The target was a DUF6455 family protein from Paracoccaceae.

Target sequence: MTHPLGDIRHHFMLSQSMAKVIGADLAHAVHEGRLSQQDWSDAVTRCRGCDWAQACEDWLVAQGEADAAAPATCANAALFRRLAS

Starting minibinder sequence: SEELEELLEDLKDLYEEMKEMAKKAAEKVSSSSPKKKELIETIFLYLDQISEDFDEIEEMMEKGEPEEEIERLFIIIMAMMEIIKEKFEAILKN

All structures and outcomes described here were computed, and no affinity was measured.

The first variant, I76S in the binder's third helix, gave a predicted loss. The isoleucine had rested against target Q37 and S41, which serine only grazed, and binder M78 also lost contact with target I8. The smaller, polar side chain probably left this stretch of target helix poorly covered. The starting sequence remained the working design.

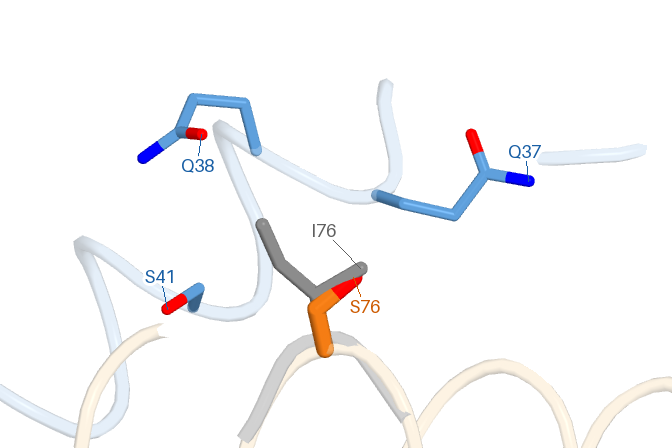
I76S beside target Q37, Q38 and S41, with the old side chain in gray, the new one in orange and the target's residues in blue. Dashes in these pictures mark polar contacts in a single prediction; a bond that most other predictions lack is treated as absent in the text.

With E82G+E86Q, further along the same helix, computed binding went down. Binder E82 had lain against target F12, Q16 and W40, and glycine kept none of this packing. Binder Q86 stayed on target A27 and replaced a like-charge encounter with target D25 by a hydrogen bond. The lost packing and glycine's tendency to weaken helices seemed the likelier causes, although the mutations were not separated.

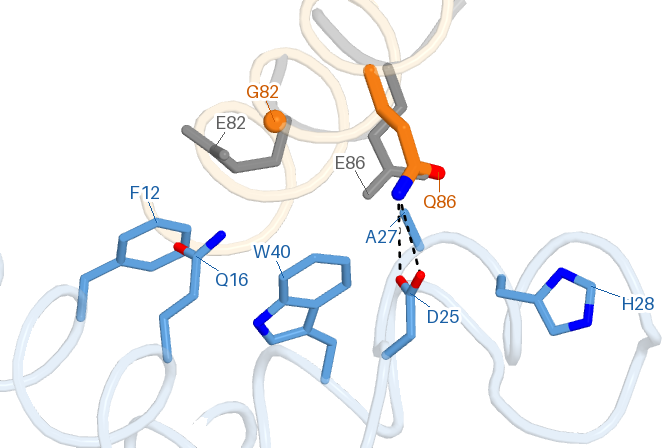
E82G+E86Q with target F12, Q16, D25, A27, H28 and W40.

The variant E71K+M78Q, also in the third helix, underperformed severely in silico. Binder E71 had touched target I8 and formed a salt bridge with R48, while binder M78 had covered target I8, R9 and F12. The variant could not be placed reliably on the target. A positive charge facing arginine and a polar amide on a largely hydrophobic patch were both plausible liabilities.

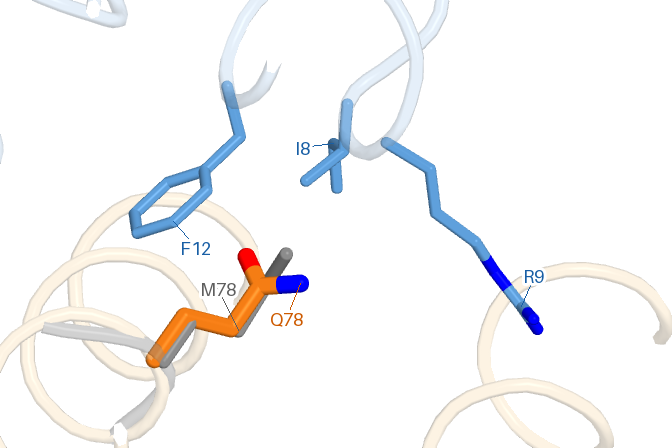
M78Q with target I8, R9 and F12, the variant laid onto the earlier design's pose.

E6D+E71Y, spanning the first and third helices, came out far behind in the prediction. Either acid at binder position 6 only brushed target R9. Tyrosine at 71 kept the contact with target I8 but gave up the salt bridge to R48, and the binder shifted on the target. That ion pair may have helped to fix the orientation, though a contribution from E6D could not be excluded.

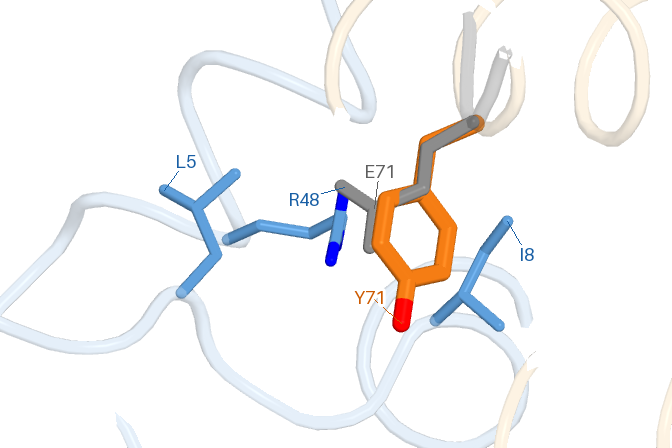
E71Y with target L5, I8 and R48.

K87R, late in the third helix, left computed binding essentially unchanged. The lysine had been in marginal contact with target H31, and arginine found no lasting partner. The exchange preserved the charge at the rim of the interface and was not carried forward.

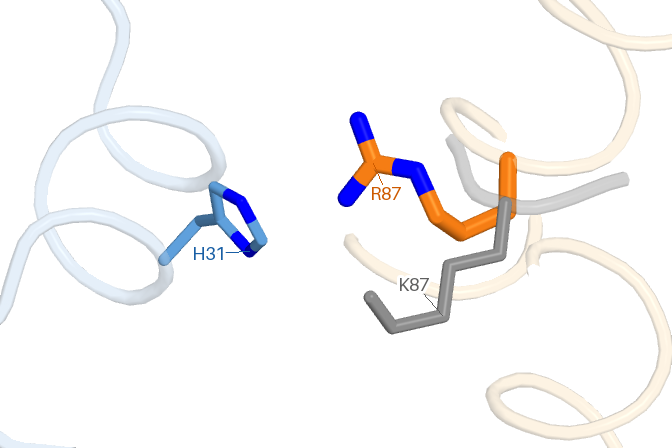
K87R near target H31.

E6A, in the first helix, was likewise neutral in the prediction. Alanine, like the glutamate before it, scarcely reached target R9, so the charge appeared dispensable. This made E71Y the stronger suspect in the earlier E6D+E71Y variant. The working design retained E6.

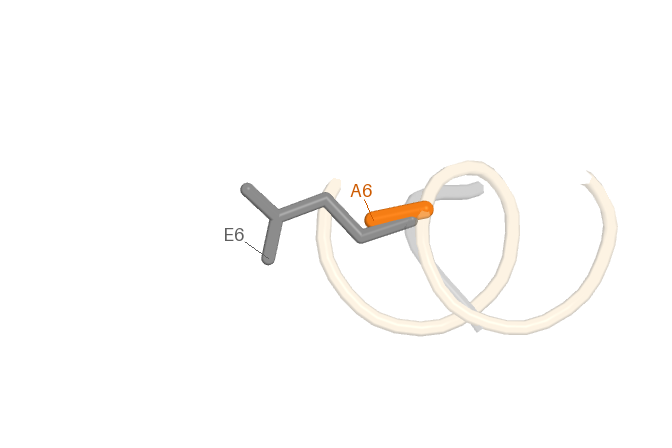
E6A, with no target residue close enough to be drawn.

D10Q+A79Y, in the first and third helices, produced a large predicted loss. Binder D10 had lain against target R9 and formed a salt bridge with it, and binder A79 had sat against target W40. No dependable binding arrangement emerged for the variant. Neutralizing the aspartate, forcing a ring into the space of a methyl group, or both could have been responsible.

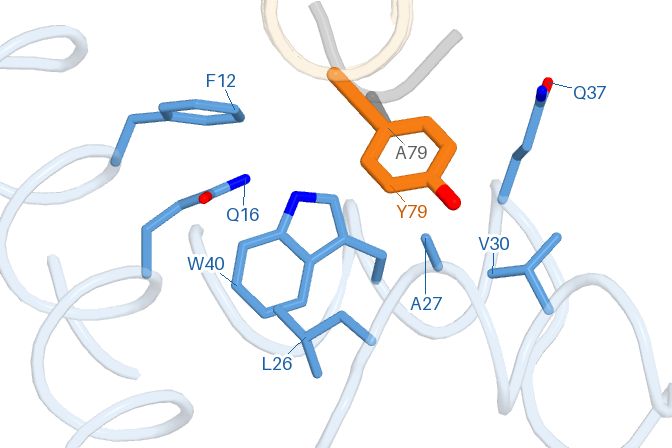
A79Y with target F12, Q16, L26, A27, V30, Q37 and W40.

For E86K, in the third helix, the prediction was about level with the working design. Lysine preserved the contact with target A27 and turned the like-charge pairing with target D25 into a salt bridge. The lack of benefit may have reflected the site's position at the edge of the interface, where water can screen charges. The mutation was not kept.

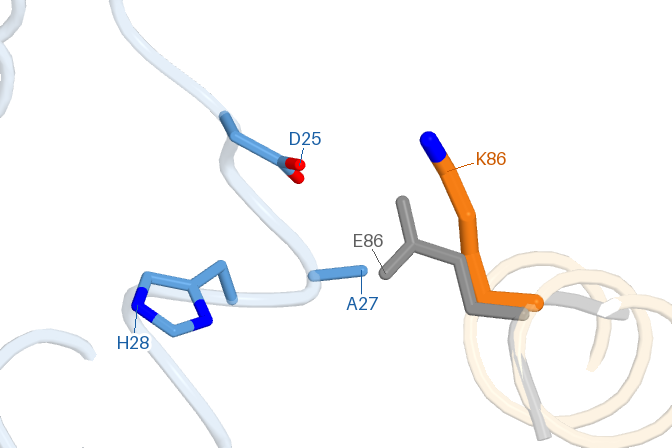
E86K with target D25, A27 and H28.

A79W scored below the working design in silico. Where the binder's alanine had met target W40, tryptophan leaned on target L26 and Q37 instead. Its neighbours on the third helix were also affected: binder E82 lost target W40, and binder I83 lost target A27 and V30. A small residue at 79 apparently let the helix lie close to the target, an interpretation that also fitted the earlier tyrosine variant.

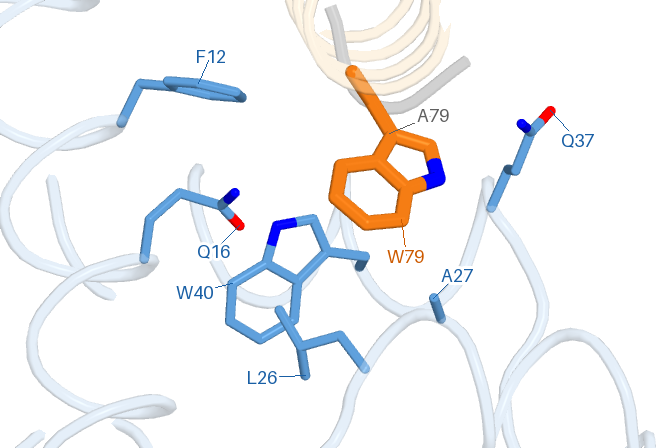
A79W with target F12, Q16, L26, A27, Q37 and W40.

M80L, at the next position, gave a predicted gain. Methionine had only skimmed target Q37, whereas leucine settled against it, and Q49 in the binder's second helix gained a hydrogen bond to the same residue. The branched, less flexible leucine may have held the target glutamine where its amide could pair. This variant became the working design.

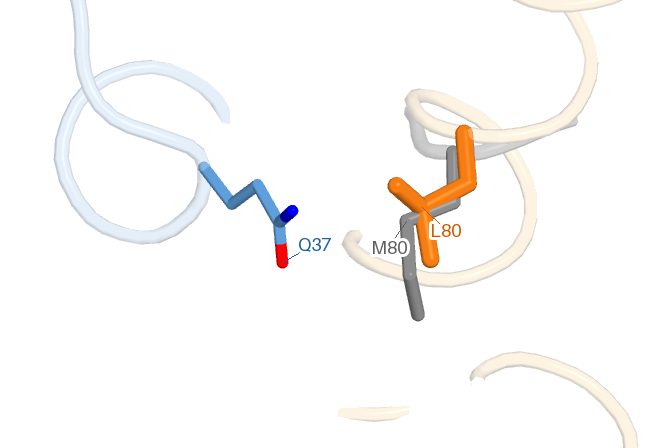
M80L beside target Q37.

With L4P, near the binder's N-terminus, computed binding went up. The leucine had made only glancing contact with target I8, and proline had no persistent partner, so the contacts did not explain the result. Proline is often tolerated at the start of a helix and may have altered how the first helix began. L4P joined M80L in the working design.

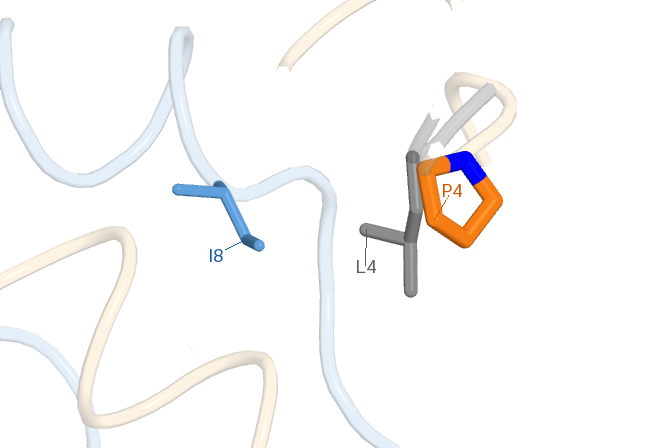
L4P near target I8.

I83V, in the third helix, came out behind in the prediction. Isoleucine had reached target A27, V30 and W40, but the shorter valine no longer met W40, and the hydrogen bond from binder Q49 to target Q37 disappeared. Contacts gained by binder I75, E82 and E86, with target I8, Q16 and H28 respectively, did not compensate. The extra carbon of isoleucine seemed useful for filling this hydrophobic site.

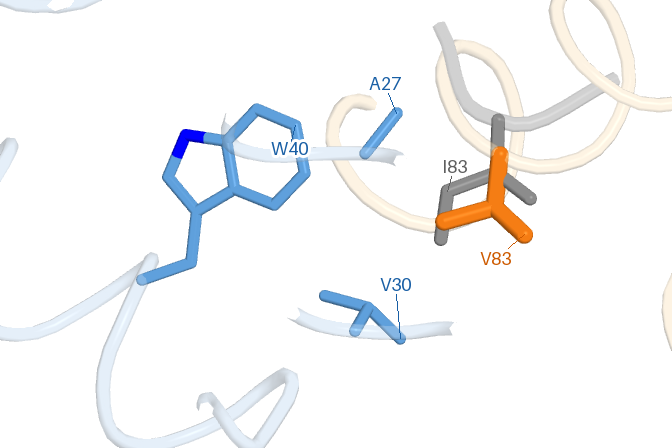
I83V with target A27, V30 and W40.

E17I+E41S, in the first and second helices, made no appreciable difference in silico. Neither binder position engaged the target consistently before or after mutation. Binder M78 lost its contact with target I8, which suggested that this particular contact was not critical. The pair was not adopted.

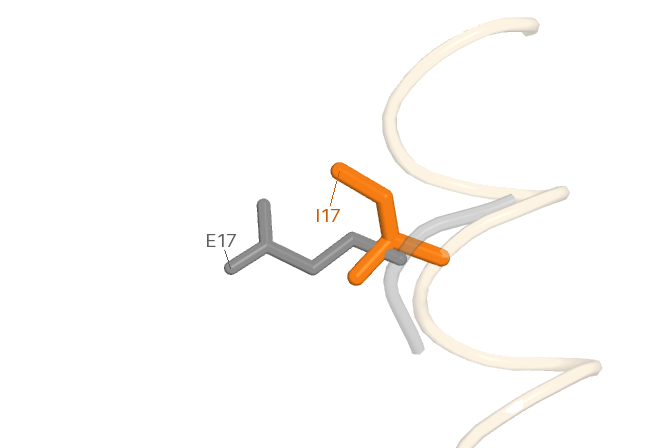
E17I, with no target residue close enough to be drawn.

K87L also left computed binding about where it had been. The lysine's faint contact with target H31 was lost, and leucine made no stable contact in its place. Together with K87R, this indicated that binder position 87 contributed little, whether charged or hydrophobic. Lysine was retained.

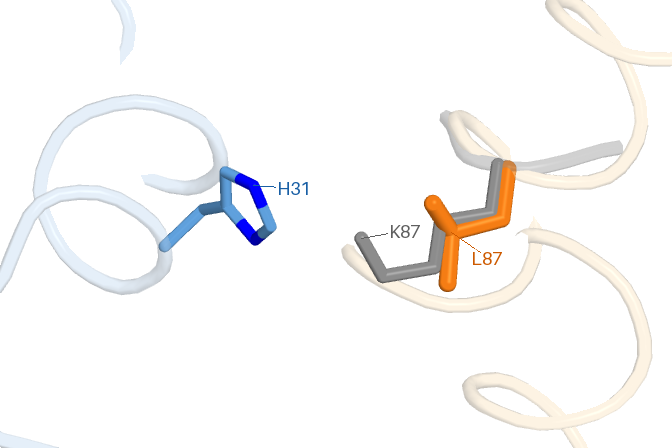
K87L near target H31.

E67S+I75V, both in the third helix, underperformed the working design in silico. Binder position 67 had no regular target partner in either form, and valine at 75 touched target F12, S41 and V44 just as isoleucine had. The contacts therefore offered no clear explanation. Valine may have filled the site less snugly, or losing the glutamate may have destabilized the beginning of the helix.

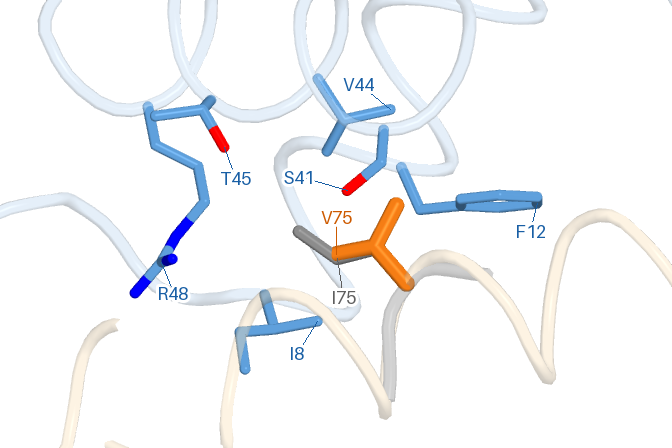
I75V with target I8, F12, S41, V44, T45 and R48.

E67Y+E86M, at opposite ends of the third helix, resulted in a predicted loss. Binder position 67 again stayed off the target. Methionine at 86 removed the like charge near target D25 and extended its contacts from target A27 to H28 and H31. Binder K87 gained a hydrogen bond to target H31 and binder E82 met target Q16, but binder M78 lost target I8 and binder I83 lost target W40. Central packing may have been traded for peripheral contacts, although neither mutation was tested alone.

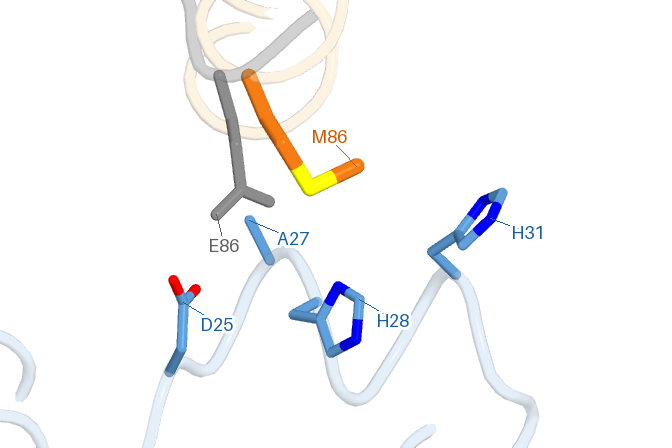
E86M with target D25, A27, H28 and H31.

T42S+F74L, in the second and third helices, outperformed the working design in silico. Neither binder position made sustained target contact before or after, but binder I75 regained a contact with target I8 that it had made in the starting design. The smaller side chains may have adjusted the packing within the binder and so the seating of its third helix. Their separate contributions were unknown, and both were carried forward.

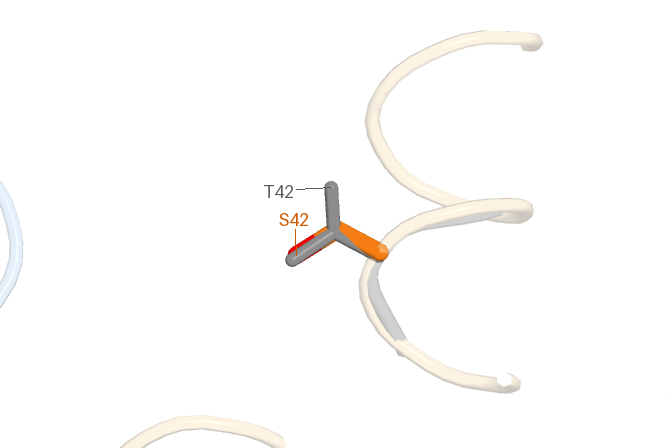
T42S, with no target residue close enough to be drawn.

The best design overall thus carried L4P+T42S+F74L+M80L. It came out far ahead of the starting design in the prediction, and its interface was modelled with confidence.

Final sequence: SEEPEELLEDLKDLYEEMKEMAKKAAEKVSSSSPKKKELIESIFLYLDQISEDFDEIEEMMEKGEPEEEIERLLIIIMALMEIIKEKFEAILKN

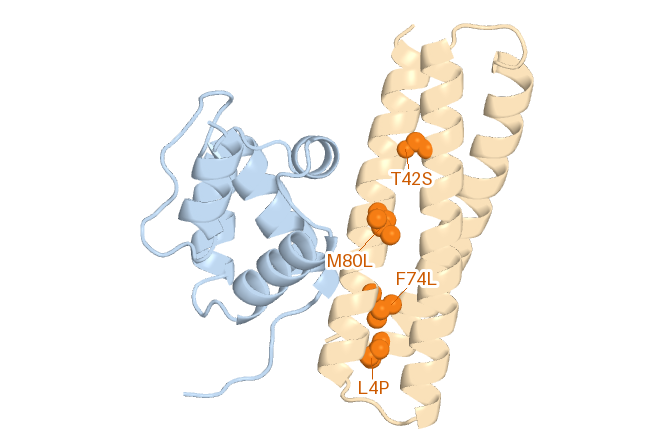
The whole final complex, with the target in pale blue, the binder in pale orange and the side chains that differ from the start as orange spheres.

Overall, the predictions favored a binder whose third helix lay closely along the target's hydrophobic surface. Binder I75 and M78 together covered target I8, F12 and V44, with binder L7 also meeting I8. Around target W40, the preferred arrangement was a small residue at binder position 79, a long side chain such as glutamate at 82, and isoleucine rather than valine at 83. Target Q37 was best served by binder I76 and L80, accompanied by a hydrogen bond from binder Q49. Complementary charges bordered this packing in the final model: binder E2 and D10 paired with target R9, binder E71 with target R48, and binder R72 with target D42.

The predictions argued against aromatic bulk at binder position 79 and against shortening I76 or I83. Replacing binder D10, E71, I75, M78 or E82 was also disfavored, though only in double mutants. The tested changes at binder positions 86 and 87 brought no predicted benefit, whereas some mutations without direct target contacts did. The modelled route to tighter binding was to preserve the central packing and its flanking salt bridges while refining the residues around them.